Engineer: The target is a dienelactone hydrolase domain-containing protein from the Terrabacteria group, possibly just one domain of it.

Its sequence is MPLAPAARSSSRTARKSQSTGAIGVVGFCFGGGEVWNLVISGADLKAAVPFYGPQPPNFADLAKTKTAVSAVYAEQDTRITGSAPDMEAQLKKAGVPVQITVYPGVNHAFHNDTNADRYNAAAAQKAWVATIEWFRKYLA

The starting minibinder, 68 residues long, is QSKYERIIIVFDDDDDDDDDDDDVKATLMSLSPDGTITVKRYVFKSKKEAAKNIISLVKLVQRLLKKQ

What does the site look like?

Analyst: It centers on the target's strand from A22 to F28, which pairs backbone to backbone with the binder's first strand. Target F135 and L139 flank this pairing on one side. On the other, the binder's helix lies against target I23, F30, E34 and L38. Every structure and outcome here is computed from modelled interfaces, and none is measured.

Engineer: The first candidate combines F11S and F44L. Binder F11 rests on target V25, V35 and L38 and pairs with the target's strand, while binder F44 has no stable contact. What happens?

Analyst: It underperforms badly in silico, and no reliable pose emerges. Serine probably leaves a hydrophobic hollow unfilled, though F44L may contribute.

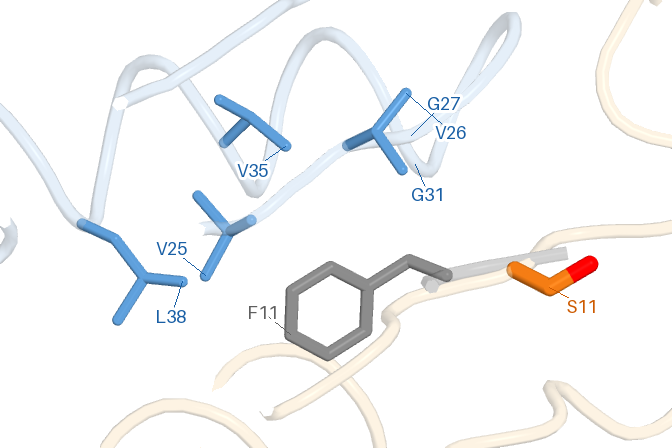
F11S, overlaid on the earlier pose near target V25, V35 and L38, with the old side chain gray, the new one orange and target residues blue. In every panel, a dashed line is a polar contact in that particular model; the text follows the consensus of the predictions, so the two can differ.

Engineer: What about V61F, in the binder's helix, where valine sits against target I23?

Analyst: That is computed to be unfavorable. The phenylalanine only grazes I23, and binder Y4 loses its contacts with target A22 and A140. The ring may be too bulky to settle here.

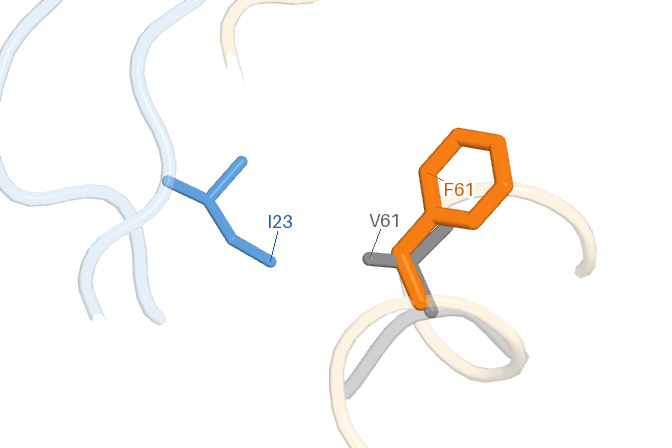
V61F beside target I23.

Engineer: Take I7P, N53E, Q62R and L65Q together. Binder I7 pairs with target A22 and G24, and N53 brushes target M1. Binder Q62 meets target I23 and D44, and L65 covers target G21 and I23.

Analyst: The candidate comes out far behind in the prediction, without a trustworthy pose. Proline lacks the backbone NH used in strand pairing, so I7P is a natural suspect, but its effect isn't isolated.

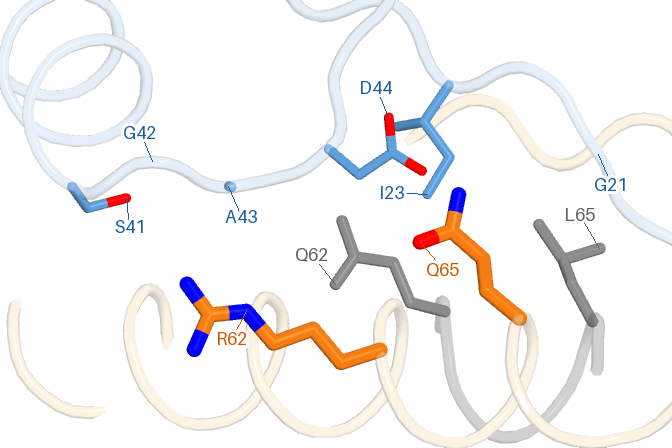
L65Q and Q62R, overlaid on the earlier pose near target G21, I23 and D44.

Engineer: How about R6K, I8L, D13E and I55A? Binder R6 touches target L139, and I8 touches target F135 and L139. Binder D13 hydrogen-bonds to the backbone of target F30, and I55 lies on target L38 and S41.

Analyst: The set is predicted to be deleterious. K6 keeps its contact, and E13 turns toward target F28, Y52 and N112. But L8 loses target L139, and A55 hardly reaches target L38. Thinner hydrophobic packing could account for the result.

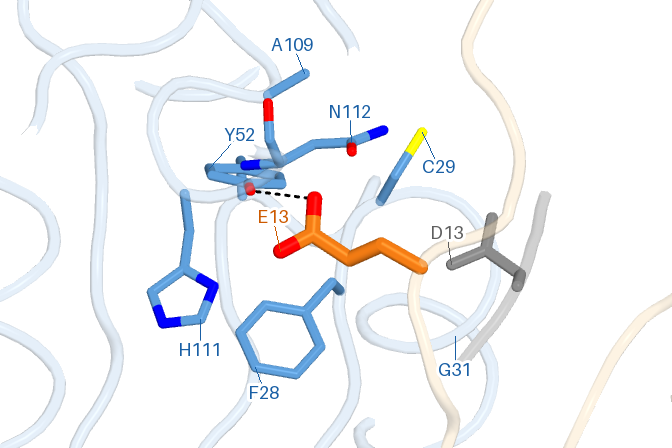
D13E among target F28, Y52 and N112.

Engineer: And Y42D, F44L, K67M and Q68H? Binder Y42 leans on target A4 and R8, F44 has no stable partner, and K67 and Q68 skim the target between R15 and S19.

Analyst: This one underperforms in silico. None of the new residues holds a contact, and the binder shifts, drawing Y4 away from the target. Losing the tyrosine's packing may matter, but the replacements can't be separated.

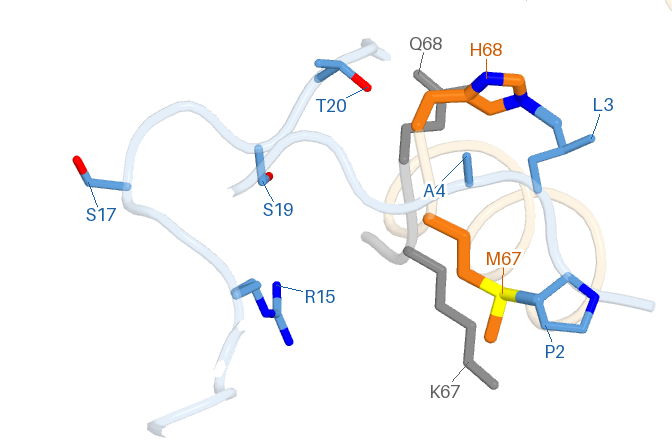
Q68H and K67M near target R15, S17 and S19.

Engineer: Binder L31, on the second strand, has no lasting contact with the target. What does L31E do?

Analyst: It comes out ahead in the prediction and becomes the running best. The glutamate finds no partner either, while the pose moves and binder Y4 leaves target T20, G21 and A22. The contacts don't explain the gain.

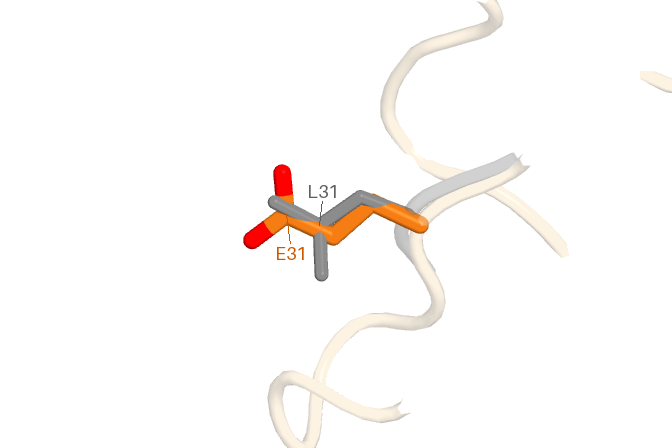
L31E, with no target residue close enough to draw.

Engineer: On that background, consider D13T with K47I. Binder D13 now hydrogen-bonds to the backbone of target G31, and binder K47 rests against target F30.

Analyst: The pair is computed to be strongly unfavorable. Both new side chains touch target F30, but the hydrogen bond is gone and the pose changes. Aspartate may suit that backbone particularly well, although K47I could also be responsible.

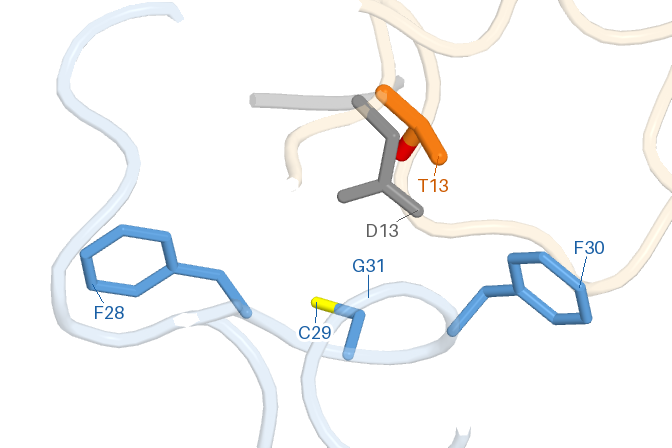
D13T near target F30 and G31.

Engineer: What about I8H, I9W, F11Q and D12W, all in the first strand? Binder I8 lies on target F135 and L139. I9 and F11 pair with the target's strand and contact its V25, while D12 grazes its F28.

Analyst: They underperform by a wide margin in silico. The pairing slips out of register: binder H8 now bonds to target G24 and W12 to target V26, while binder E5 and I7 lose their backbone partners. The new pattern of bulky and polar side chains probably fits the original alignment poorly.

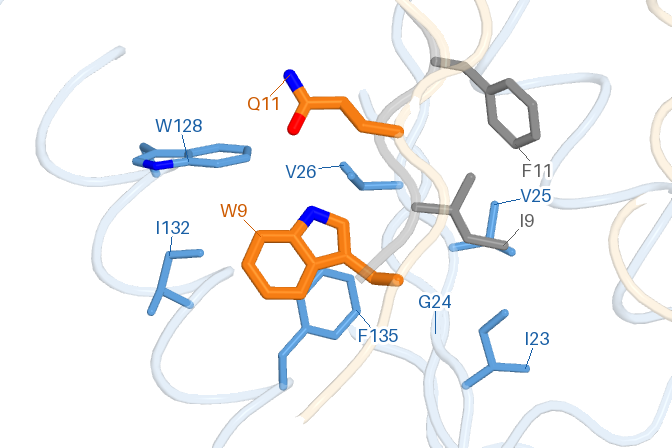
I9W and F11Q near target G24, V26 and F135, with the old binder overlaid on the new pose.

Engineer: Two helix replacements come together in A51P and V61A. Binder A51 just reaches target E34, and V61 sits on target I23.

Analyst: The candidate is predicted to be beneficial, and it takes over as the running best. P51 still brushes E34, and A61 keeps the contact with I23. A small residue at 61 may let the helix nestle closer, consistent with the phenylalanine result, but the proline could equally be helping.

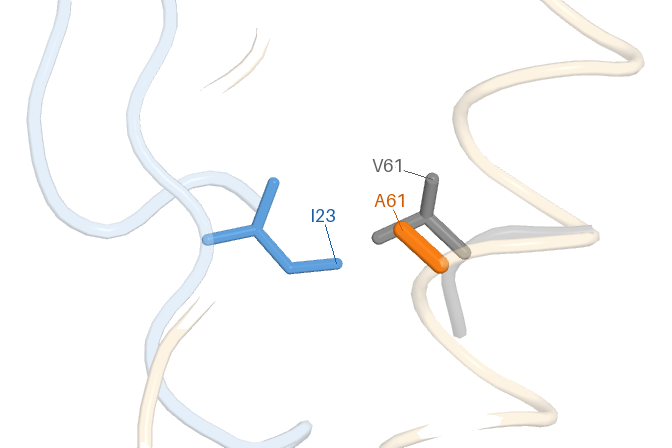
V61A beside target I23.

Engineer: What does I8D do alone, given that this isoleucine rests on target F135 and L139?

Analyst: It falls far behind in the prediction. The binder shifts, and the aspartate touches target L3 and F135 but loses L139. A charge against this hydrophobic patch is probably costly, since it must shed water without a compensating partner.

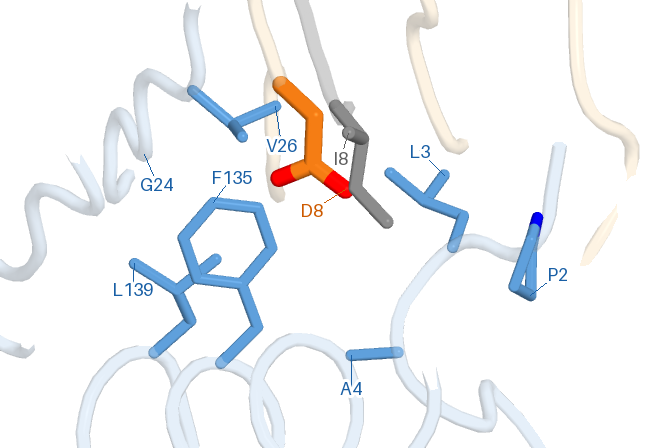
I8D near target L3, F135 and L139.

Engineer: And D15S? That binder loop residue now lies at the fringe of target N112 and N115.

Analyst: It is predicted to be neutral, so the running best stands. The pose moves, leaving serine in faint contact with target C29 and F30. Neither side chain seems to contribute much.

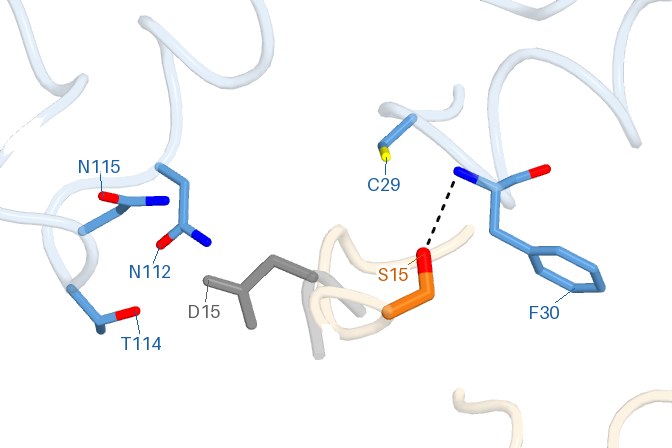
D15S near target C29, F30, N112 and N115.

Engineer: How does F11Y fare? The binder's phenylalanine contacts target V25, G31, V35 and L38, and its backbone pairs with target V26 and F28.

Analyst: It comes out level in the prediction and isn't kept. Tyrosine lies against target G31 and E34 and retains only V26 as a backbone partner, while binder D14 gains a hydrogen bond to target N112. Gains and losses may cancel.

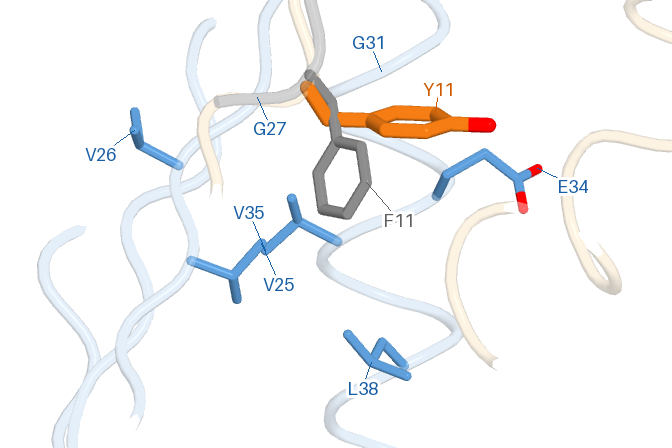
F11Y among target V25, G31, E34 and L38.

Engineer: Consider V10L with V24I. Binder V10 sits on target V26, and binder V24 only skims target F30.

Analyst: The pair performs about the same in silico and is left aside. L10 extends to target F28, and I24 settles onto target F30. Slightly larger hydrophobic residues seem to be tolerated, but the added contact brings no evident reward.

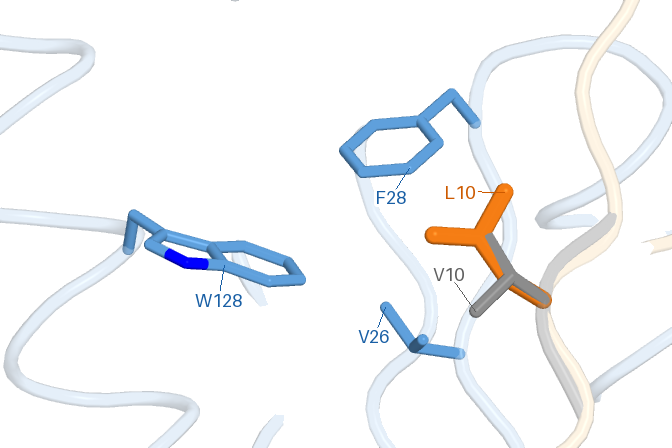
V10L beside target V26 and F28.

Engineer: What about F11L, at the binder position whose ring lies among target V25, G31, V35 and L38?

Analyst: Leucine outperforms phenylalanine in silico, giving a new running best. The pose adjusts, and L11 contacts target V25 and G31 while preserving the pairing with target V26 and F28. It no longer reaches V35 or L38, so the gain probably reflects an easier fit. Serine may be too small and polar here, and the rings bulkier than necessary.

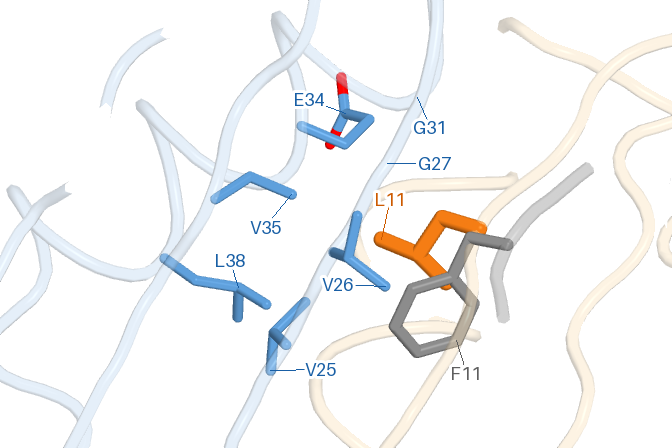
F11L among target V25, G31, V35 and L38.

Engineer: Take V24E and E31S. Binder V24 now rests on target F30, and binder E31 has no regular partner.

Analyst: That is computed to be unfavorable. Neither new residue keeps a contact, the pose shifts, and binder Q62 loses target I23. Glutamate is probably a poor cover for an aromatic ring, but the candidate also gives up the helpful E31.

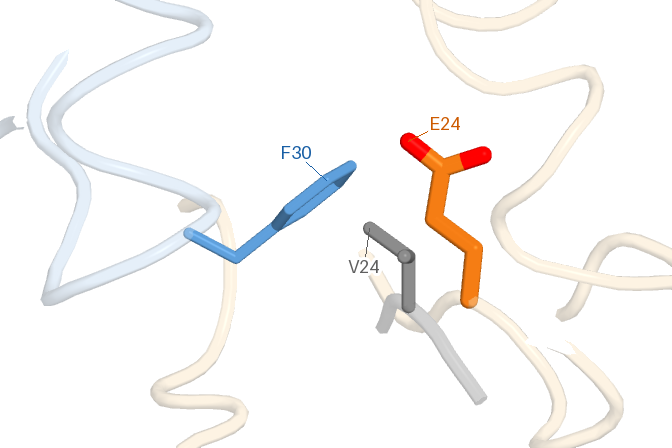
V24E near target F30.

Engineer: And E5D, where the binder's backbone pairs with target A22?

Analyst: The prediction is neutral, and the replacement isn't carried forward. The pairing survives, and binder R6 picks up contacts with target A22 and the backbone of L139. A bond made through the main chain probably cares little about this shortening.

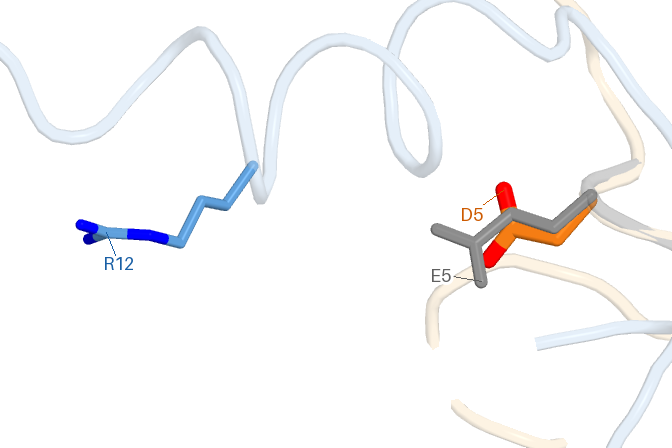
E5D near target R12.

Engineer: What happens with R6F, V10I, Q62R and L65Y? Binder R6 touches target L139, V10 touches target V26, Q62 meets target I23, and L65 spans target G21, A22 and I23.

Analyst: They are predicted to be strongly deleterious, even though R62 forms a salt bridge with target D44. F6 and Y65 both press on target A22, Y65 loses target I23, and binder E5 no longer pairs with A22. The rings may crowd that end of the strand, though no single replacement can be blamed.

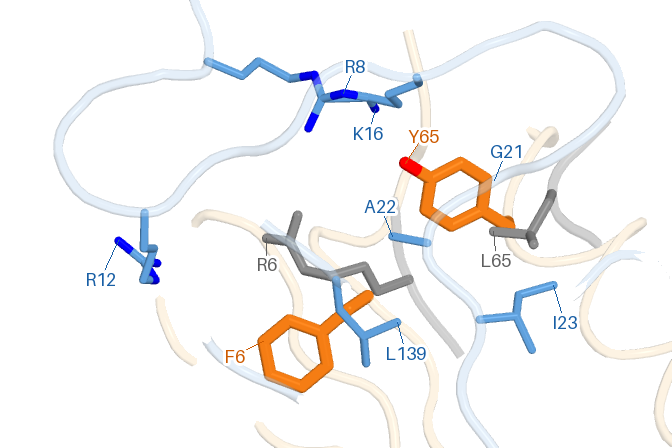
L65Y and R6F near target G21, A22, I23 and L139.

Engineer: How about D12E, S30M, R63E and K67L? Binder D12 brushes target F28, and the others have no persistent contact.

Analyst: This candidate comes out ahead in the prediction and becomes the running best. E12 now lies against target F28, while M30, E63 and L67 remain without partners. The longer reach of glutamate may help, as may the binder's more negative charge, but the credit belongs to the group.

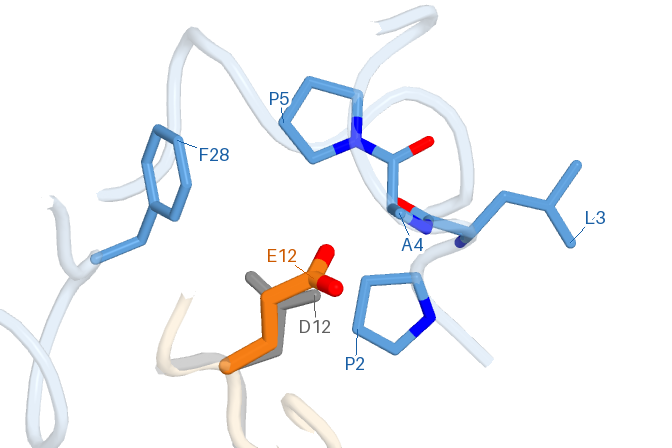
D12E near target F28.

Engineer: Which design is best overall?

Analyst: That one, which carries F11L, D12E, S30M, L31E, A51P, V61A, R63E and K67L. It far outperforms the start in silico, and its interface is modelled with confidence.

Its sequence is QSKYERIIIVLEDDDDDDDDDDDVKATLMMESPDGTITVKRYVFKSKKEAPKNIISLVKLAQELLKLQ

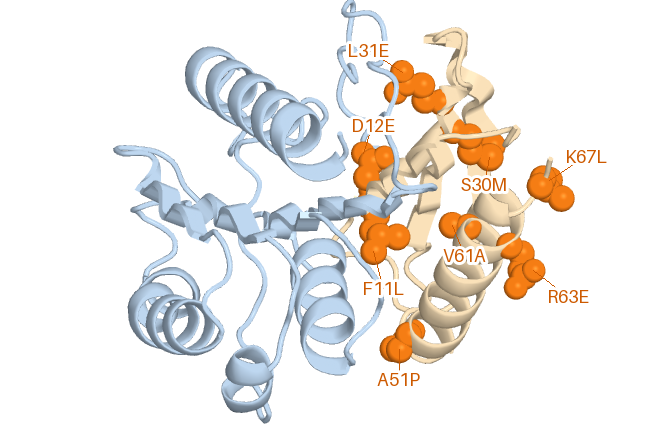
The final complex, with the target pale blue, the binder pale orange and the side chains that differ from the start as orange spheres.

Engineer: So what does this target want from a binder?

Analyst: The predictions favor a strand whose positions 5, 7, 9 and 11 pair in register with target A22, G24, V26 and F28. They favor isoleucine at binder position 8, against target F135 and L139, and leucine at 11, against target V25. Binder positions 10 and 24 suit aliphatic side chains, facing target V26 and F30 respectively. In the best design's helix, I54 and V58 cover target L38, while A61, Q62 and L65 gather around target I23.

The predictions argue against a charge at binder position 8 and a bulky ring at 61. More tentatively, since these replacements come in groups, they disfavor proline in the pairing strand, small polar residues at 11, a charge at 24, replacing binder D13 and crowding target A22 with rings.